Mutations at an antibody interface with a bacterial FDX-ACB domain

A surface that mixes acidic and basic side chains with hydrophobic patches and exposed strand backbone requires a binder to cover nonpolar groups without leaving polar ones unpaired. The FDX-ACB domain of the phenylalanine--tRNA ligase beta subunit from Xanthomonas oryzae pv. oryzae posed this problem to an antibody Fv. All structures and binding outcomes here were computed, with no measurements behind them.

Target sequence: SRFPSVRRDLAFLVPDEVSWAAVSASVRTTVGPLLREVQLFDRYVGQGVAPGFKSLAMGLILQDNSRTLTDRDVDAVVTDVVAVIEREHRARIR

Starting Fv: VH: QVQLVQSGAEVKKPGSSVKVSCKASGYTFNNDLIHWVRQAPGQGLEWIGVIILEFGRTAYNQKFKGRATITADKSTSTAYMELSSLRSEDTAVYYCAREPITGGIINHNLDVWGQGTLVTVSS VL: QIQLTQSPSSLSASVGDRVTITCSASSSIYEIYWYQQKPGKAPKAWIYKTSKLASGVPSRFSGSGSGTDYTLTISSLQPEDFATYYCQQSSGYSSTFGGGTKVEIK

Structure prediction before any mutation:
């Protein structure tokens, strides 16, 4: 696409047993063709994280082939992503 | 008002260490990131590293890895940066700066800066 | 590691001039952040997410760009705009600054 991509980075907690593969699959299904890529850039377990949980930080790379995405477009996608990871993976947004 | 208040100026001898504090106030929680940035006299901004206040998780500019240690005390909302094995080229103003997290979104904007701490390293 | 190159490193211009400062990234990035620093003071957030003005920033300032090439423009330079301007980008938790552009008023 000749239109710019947009990145949004999210940090959240999930139970230890939730795999990155499961989270990324849910995100891809939810966002669909606007999602160019979803990348895990941090995974942390340790001091400050509730027992049984881990912290994940992911980047969502969004792009439309036909136009430049607006902040409103991107915010709607992020809202949907938050909802799906909360519902399907028991994510806690921080 | 969101504020970052840093400890006072320090004069150090080569080979010693310095620890600069950065106390955050005026907001309800400390799940933000605190960055450390220095500026030598007449020079530009140089990123040192960052801490996630909530966990104590850090990342460093490779140039400072092994000499810089960034820590935080969650109970006082205070971040610290310690630089060891000081040399004259470490003379600089050291700043802390906040990167907010809002509803899980990492904003990347350094929206609030501390006043700076001059560290002078001389014989 | 992404490097940011600012151009020019310094400039001198008259009140009322249109001033453009560039920030070039060594590889494609998604957005840029700009900071204004006056002598003896801490930097201030000035433009975020490439084009959005921080609170209190006059409308004569604008930002634009994509990919590797980003600009900060002052449409009509004022005496209070004397400062050094830094661009910044982030990758994960890491951050990189450009070398700065010093703007002097003739």
């Amino acid at each position: 696409s000749r239109f710019p991509s947009v990145r949004r980075d999210l940090a959240f907690l999930v139970p230890d047993e939730v795999s990155w593969a499961a989270v990324s699959a849910s995100v891809r299904t939810t966002v669909g063709p606007l999602l160019r890529e979803v990348q895990l850039f941090d995974r942390y377990v340790g001091q400050g994280v509730a027992p049984g949980f881990k912290s994940l930080a992911m980047g969502l790379i969004l792009q439309d082939n036909s136009r430049t995405l607006t902040d409103r477009d991107v915010d709607a996608v992020v809202t949907d992503v938050v909802a799906v990871i909360e519902r399907e993976h028991r994510a806690r947004i921080r | 008002q969101v504020q970052l208040v840093q400890s006072g100026a320090e004069v150090k001898k080569p080979g010693s260490s310095v620890k600069v504090s950065c106390k955050a106030s005026g907001y309800t929680f400390n799940n933000d990131l605190i960055h450390w940035v220095r500026q030598a006299p007449g020079q530009g901004l140089e990123w040192i590293g960052v801490i996630i206040l909530e966990f104590g998780r850090t990342a460093y500019n490779q140039k400072f890895k092994g000499r810089a240690t960034i820590t935080a005390d969650k109970s006082t909302s205070t971040a610290y940066m310690e630089l060891s094995s000081l040399r004259s080229e470490d003379t600089a103003v050291y700043y802390c700066a906040r990167e907010p997290i809002t509803g899980g979104i990492i904003n990347h904007n350094l929206d609030v800066w501390g006043q700076g701490t001059l560290v002078t390293v001389s014989s | 590691q992404i490097q940011l190159t600012q151009s020019p490193s310094s400039l001198s211009a008259s009140v009322g001039d249109r001033v453009t400062i560039t920030c070039s990234a060594s590889s494609s990035i998604y957005e840029i952040y700009w900071y204004q620093q006056k002598p003896g003071k801490a930097p201030k957030a000035w433009i975020y997410k490439t084009s959005k003005l921080a609170s209190g920033v006059p409308s004569r300032f604008s930002g634009s760009g994509s990919g590797t090439d980003y600009t900060l423009t002052i449409s009509s330079l004022q005496p209070e705009d004397f400062a050094t301007y830094y661009c910044q980008q982030s990758s994960g938790y890491s951050s990189t600054f450009g070398g700065g552009t010093k703007v002097e008023i003739k």

HC and LC mark the antibody's heavy and light chains, and unprefixed residues belong to the target. Numbering is sequential along each chain.

Trial 1 combined HC N31E and HC G103Y. The asparagine had grazed R94, and the glycine I93 and R94. Predicted binding was weaker. The glutamate found no steady partner, the tyrosine remained a marginal contact, and HC I106 lost its packing against A11, suggesting a disturbance with no compensating gain.

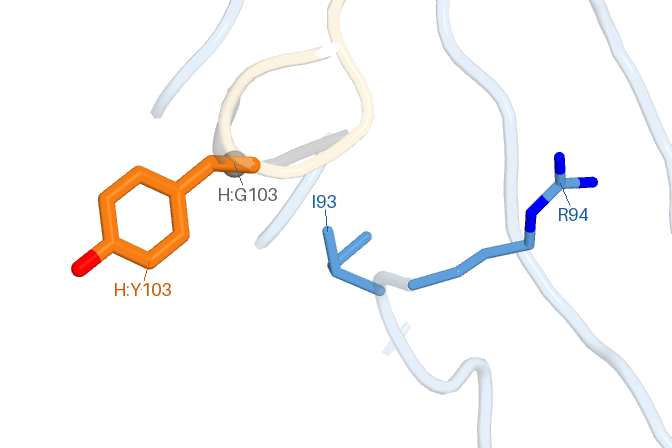
HC G103Y near I93 and R94, with the old side chain gray, the new one orange and target residues blue. Throughout, dashed lines are the polar contacts of just the one model drawn; the discussion ignores those that don't recur across predictions.

Trial 2 paired HC G104N with LC Y93I. The glycine had formed backbone hydrogen bonds with A11 and R94, while the tyrosine lay against F41 and D42 and hydrogen-bonded to the latter. The variant was a far poorer predicted binder. It could not be placed reliably on the target, so the cause remained unclear.

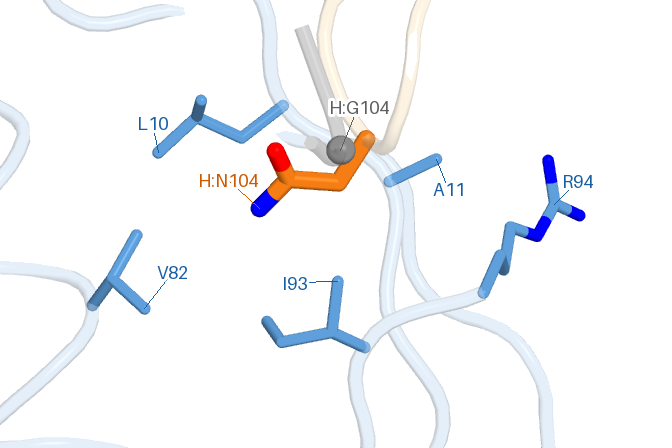
HC G104N with L10, A11, V82, I93 and R94.

In trial 3, HC N31Y changed the asparagine bordering R94, and HC I106Y replaced a contact with D9, A11 and F41. Predicted binding was essentially unchanged. HC Y31 rested against R94, and HC Y106 retained all three contacts and the backbone hydrogen bond to D9, implying room for a ring.

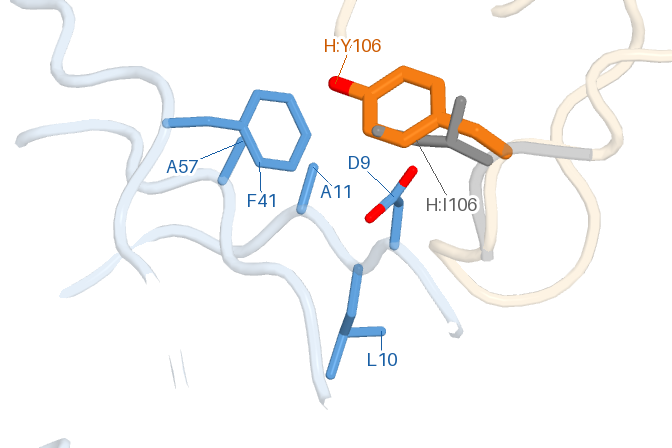
HC I106Y with D9, A11 and F41.

Trial 4 introduced HC H108G, at a histidine hydrogen-bonded to D9, and LC S94T, at a serine without steady target contact. The pair left predicted binding about the same. Neither new residue engaged the target, so the histidine's bond appeared dispensable here.

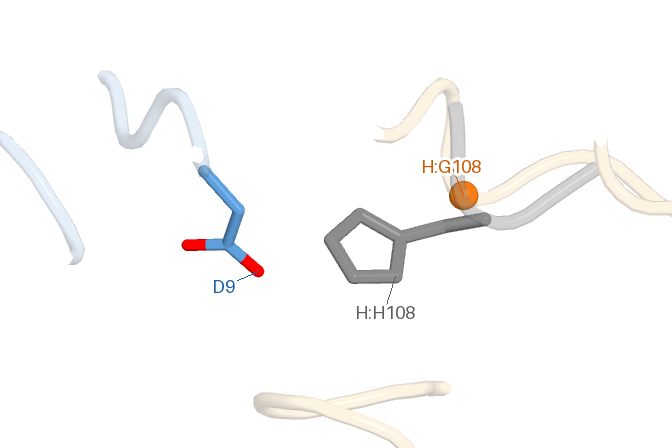
HC H108G beside D9.

Trial 5 tested HC I105H and LC Y30F, where the isoleucine had touched V78 and the tyrosine R7 and I61. These mutations were predicted to diminish binding. The phenylalanine kept both contacts, whereas the histidine lay against R8 instead of V78. Loss of that hydrophobic contact was a plausible cause, though it was not isolated.

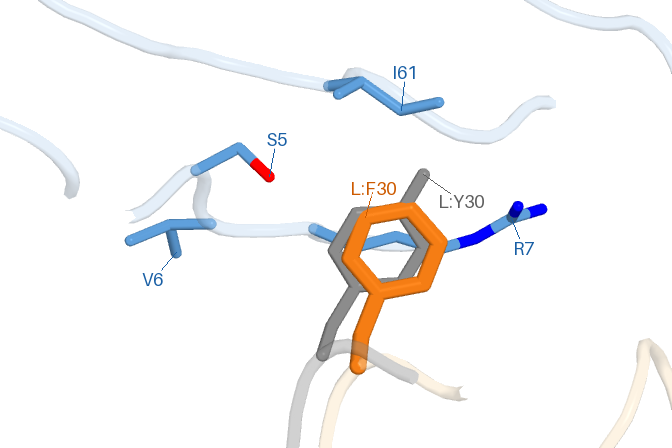
LC Y30F with S5, V6, R7 and I61.

Trial 6 shortened the side chain touching V78 through HC I105V and added LC I32V, at a position with no steady contact. Predicted binding held level. HC V105 met L10 instead, suggesting that one nonpolar contact could replace another.

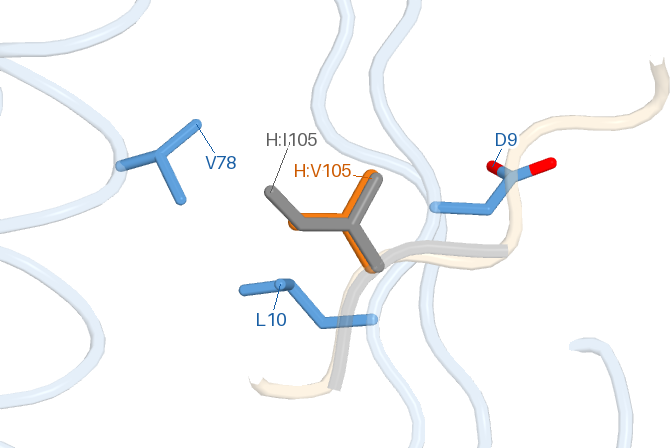
HC I105V with D9, L10 and V78.

Trial 7 joined HC E54L to HC P100R. The glutamate had formed a salt bridge with R94, and the proline had no lasting target contact. This was a better predicted binder, and it replaced the starting design as the baseline. The leucine only brushed G48 and R94, and the arginine had no steady partner, so the contacts did not explain the gain.

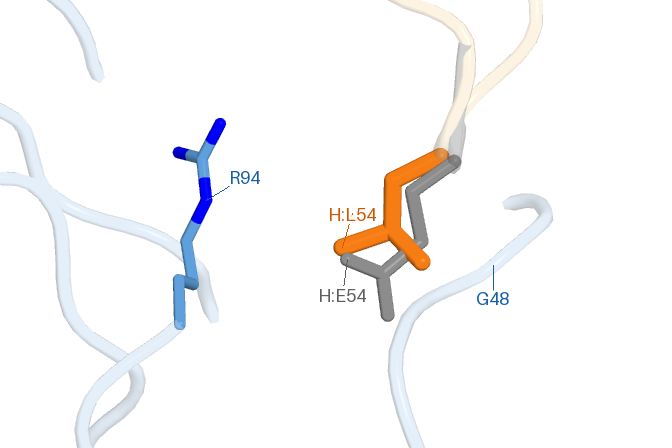
HC E54L near G48 and R94.

Trial 8 made the single mutation HC H108R at the histidine bonded to D9. Predicted binding was similar, and the baseline was retained. The arginine formed a salt bridge with D9, whose benefit may have been offset by the cost of desolvating the charges.

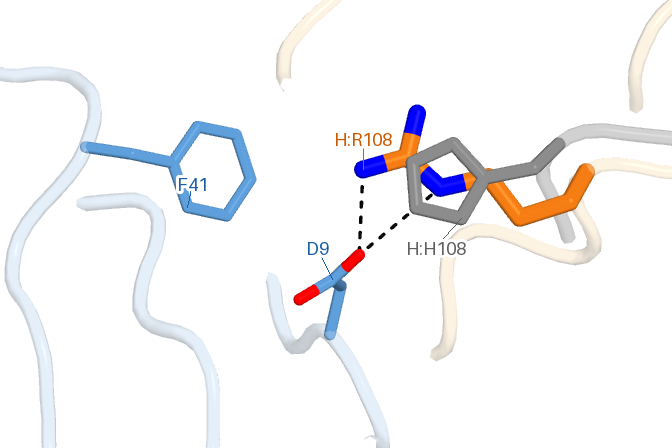
HC H108R with D9 and F41.

Trial 9 brought in HC T28S and HC L33F, at two CDR-H1 positions lacking steady target contact. The pair was predicted to boost binding and joined the baseline. Neither new residue engaged the target either. An indirect effect on loop shape was possible, but could not be assigned to one mutation.

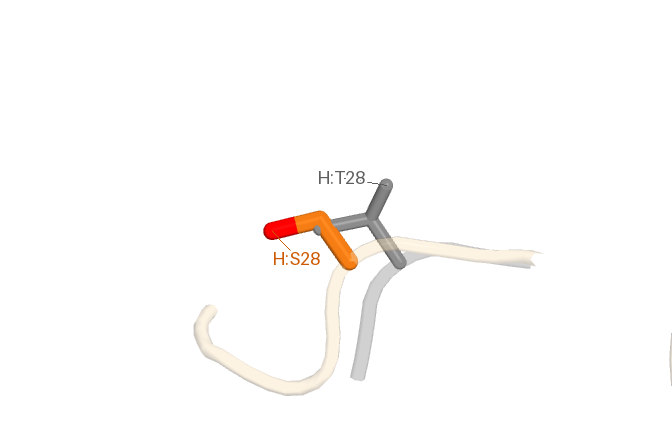
HC T28S, with no target residue close enough to be drawn.

Trial 10 combined HC N31Y, at the fringe of R94, with HC I105H, at the V78 contact. Predicted binding was much weaker. HC Y31 gained packing and a backbone hydrogen bond with R94, but the histidine again left V78 for R8. Since HC N31Y had been tolerated in trial 3, the polar histidine was the likelier cause.

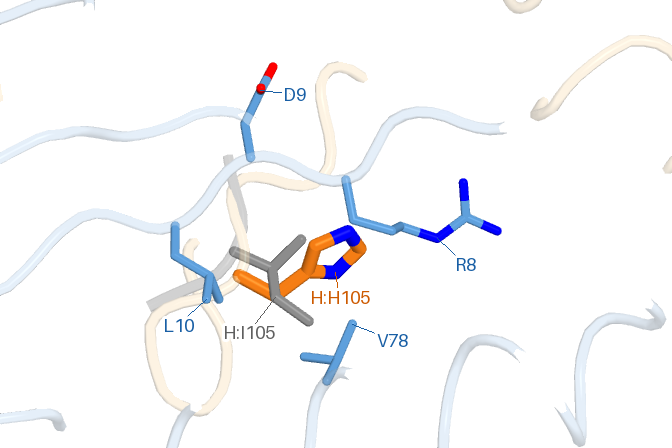
HC I105H with R8, D9, L10 and V78.

In trial 11, HC I105F replaced the isoleucine against V78, and LC K52R replaced a lysine salt-bridged to D71 and close to R8. Together they were predicted to diminish binding greatly. The arginine preserved the lysine's contacts and the phenylalanine reached L10 and V78, but LC E31 lost its salt bridge to R8 and LC Y30 its contact with S5. The bulky ring may have shifted the interface.

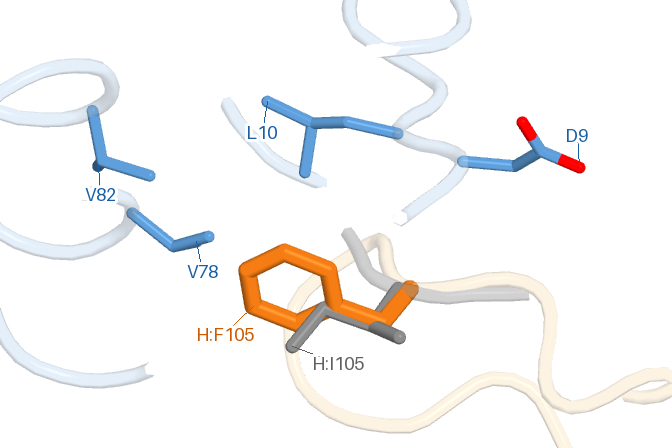
HC I105F with L10, V78 and V82.

Trial 12 tested HC I101D alone, at an isoleucine resting against R94. The result was a much poorer predicted binder. Despite its complementary charge, the aspartate made no steady contact, and the contacts of HC I105 with V78 and LC E31 with R8 disappeared. The isoleucine probably helped to position CDR-H3.

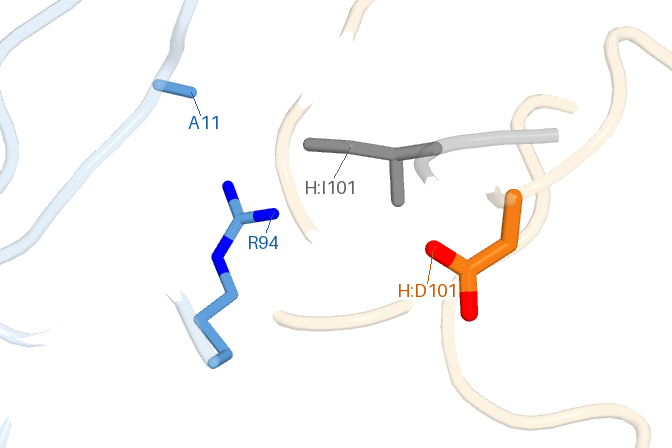
HC I101D near A11 and R94.

Trial 13 paired HC F55Y with LC E31D. The phenylalanine had covered Y44, G48, V49 and S55, and the glutamate had bridged to R8. Predicted binding scarcely moved. The tyrosine added L13 and R94, while the shorter aspartate hardly reached R8. Either the effects cancelled or the salt bridge contributed little.

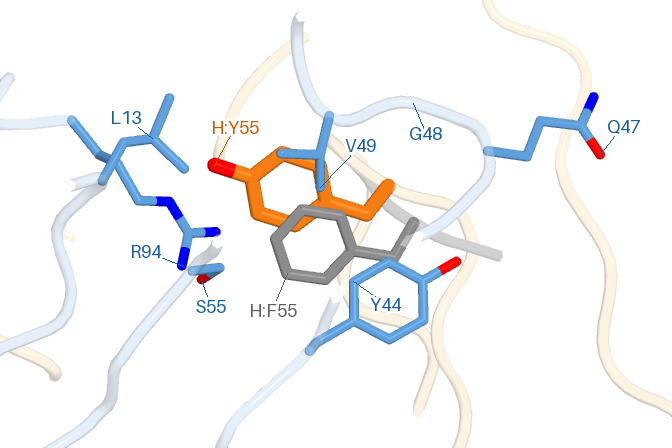
HC F55Y with L13, Y44, G48, V49, S55 and R94.

Trial 14 introduced HC R57N and LC Y93H. The arginine had bridged to D42 and touched Y44, and the tyrosine had engaged F41 and D42. Predicted binding became weaker. Both replacements kept those partners, but the salt bridge became a hydrogen bond, and LC contacts with S5 and R8 were lost. Poorer charge pairing at D42 may have contributed.

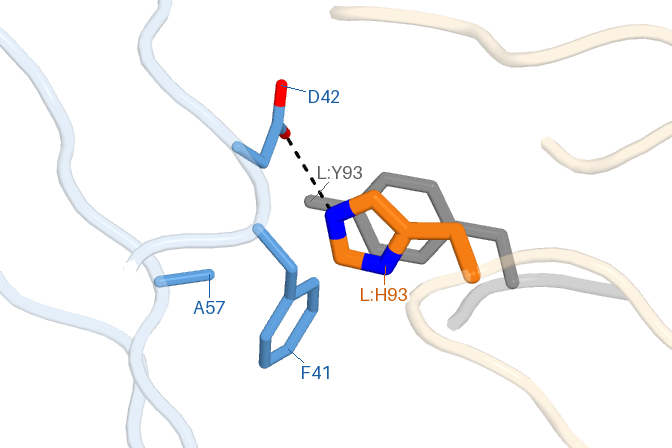
LC Y93H with F41, D42 and A57.

Trial 15 changed the same arginine through HC R57K, alongside HC G104V at the glycine bonded to the A11 backbone. The variant was a comparable predicted binder. The lysine preserved the D42 salt bridge, consistent with a role for positive charge. The valine kept the backbone bond and added L10, F12 and V82, perhaps offset by loss of the hydrogen bond from LC Y93 to D42.

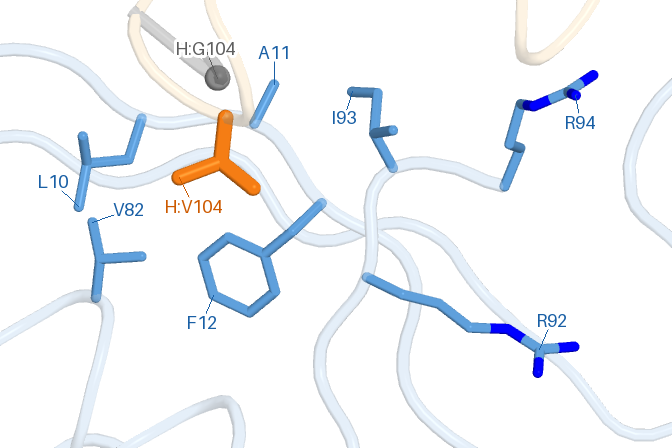
HC G104V with L10, A11, F12 and V82.

Trial 16 combined HC I101L, at the R94 contact, with HC G104A, at the A11 backbone bond. There was no appreciable change in predicted binding. The leucine stayed against R94 and added a backbone hydrogen bond, while the alanine kept its bond and touched L10 and I93. These conservative changes apparently preserved the loop's fit.

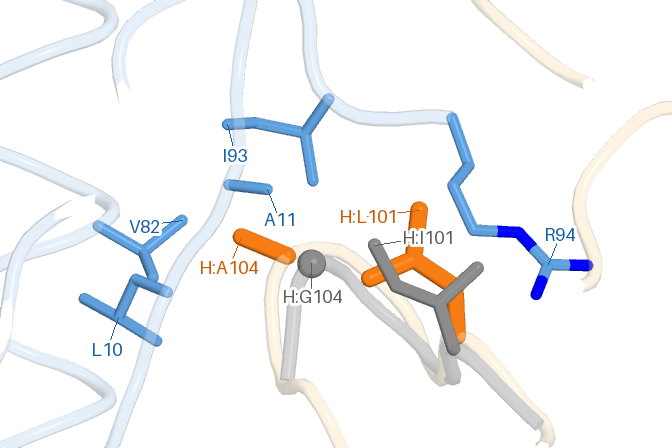
HC G104A and HC I101L with L10, A11, I93 and R94.

Trial 17 tested HC L54Q and LC Y30F. The leucine had skimmed Q47 and G48, and the tyrosine had lain against S5, R7 and I61. Predicted binding stayed near the baseline. The glutamine hydrogen-bonded to R94 and the phenylalanine retained all three contacts, suggesting that the tyrosine hydroxyl mattered little.

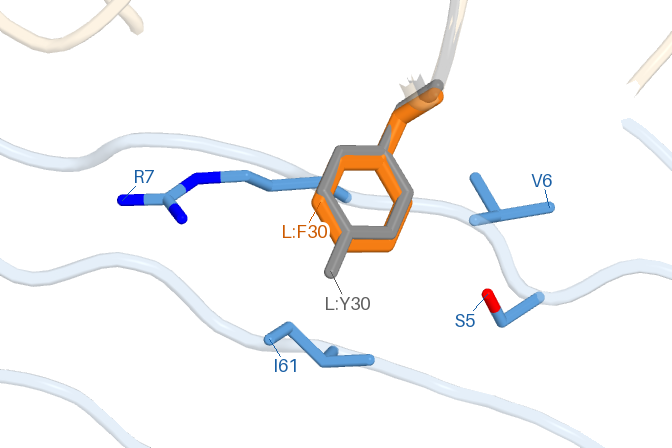
LC Y30F beside S5, R7 and I61.

Trial 18 applied HC H108R to the current baseline, where the histidine still hydrogen-bonded to D9. Predicted binding was slightly stronger, and the mutation was kept. The arginine both packed against D9 and formed a salt bridge with it. That closer fit may have helped, although the neutral result in trial 8 suggested a small, context-dependent effect.

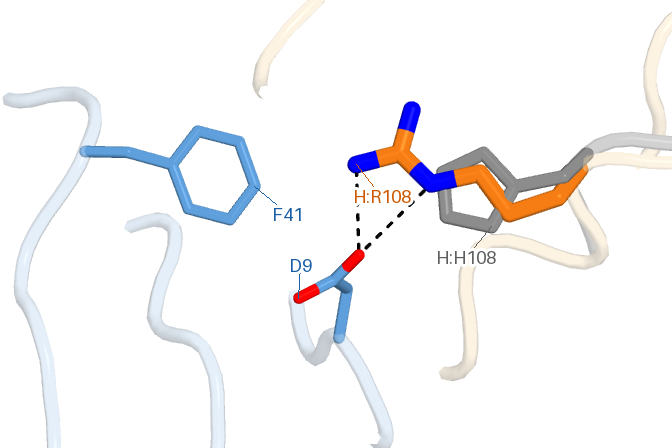
HC H108R beside D9 and F41.

Trial 19 paired HC N31F with HC G104V. The asparagine had hydrogen-bonded to R94, and the glycine to the backbones of A11 and R94. Predicted binding was about equal, and neither mutation was kept. The new ring met R94, and the valine touched L10, F12 and V82 while retaining only the A11 bond. HC F55 exchanged Y44 and V49 for A11 and F12, so contacts seemed mainly to have been redistributed.

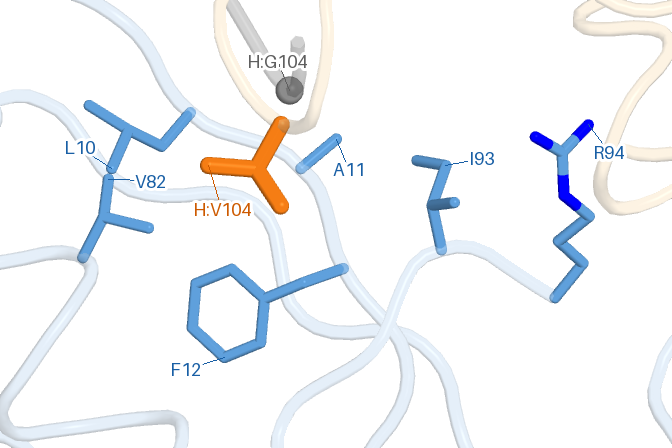
HC G104V with L10, A11, F12, V82 and R94.

The best design came from trial 18 and carried HC T28S, HC L33F, HC E54L, HC P100R and HC H108R. It was a far better predicted binder than the starting Fv, with a confidently modelled interface.

Final Fv: VH: QVQLVQSGAEVKKPGSSVKVSCKASGYSFNNDFIHWVRQAPGQGLEWIGVIILLFGRTAYNQKFKGRATITADKSTSTAYMELSSLRSEDTAVYYCARERITGGIINRNLDVWGQGTLVTVSS VL: QIQLTQSPSSLSASVGDRVTITCSASSSIYEIYWYQQKPGKAPKAWIYKTSKLASGVPSRFSGSGSGTDYTLTISSLQPEDFATYYCQQSSGYSSTFGGGTKVEIK

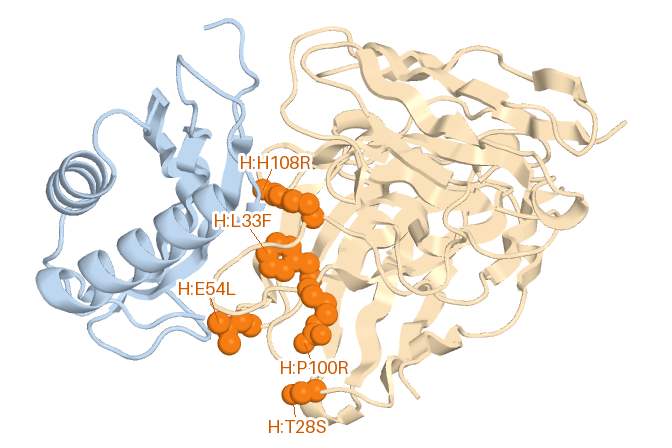
The final complex, with the target pale blue, the binder pale orange and side chains that differ from the start as orange spheres.

Overall, the predictions favored a CDR-H3 that paired its backbone with the target's, through HC G104 at A11 and R94 and HC I106 at D9. Aliphatic side chains suited HC 101 against R94 and HC 105 against L10 and V78, and arginine at HC 108 offered a slight advantage at D9. Around this core, aromatic rings at HC 55, LC 30 and LC 93 covered the patches at Y44, I61 and F41, respectively. Positive residues at HC 57 and LC 52 met D42 and D71, and LC E31 met R8. The clearest predicted gains came from HC E54L with HC P100R and from HC T28S with HC L33F, pairs that made little direct contact.

The predictions argued most directly against aspartate at HC 101. With less certainty, because the mutations came in pairs, they disfavored histidine or phenylalanine at HC 105 and the combinations HC N31E with HC G103Y, HC G104N with LC Y93I, and HC R57N with LC Y93H. Extra contacts alone, including those to R94, did not reliably strengthen predicted binding.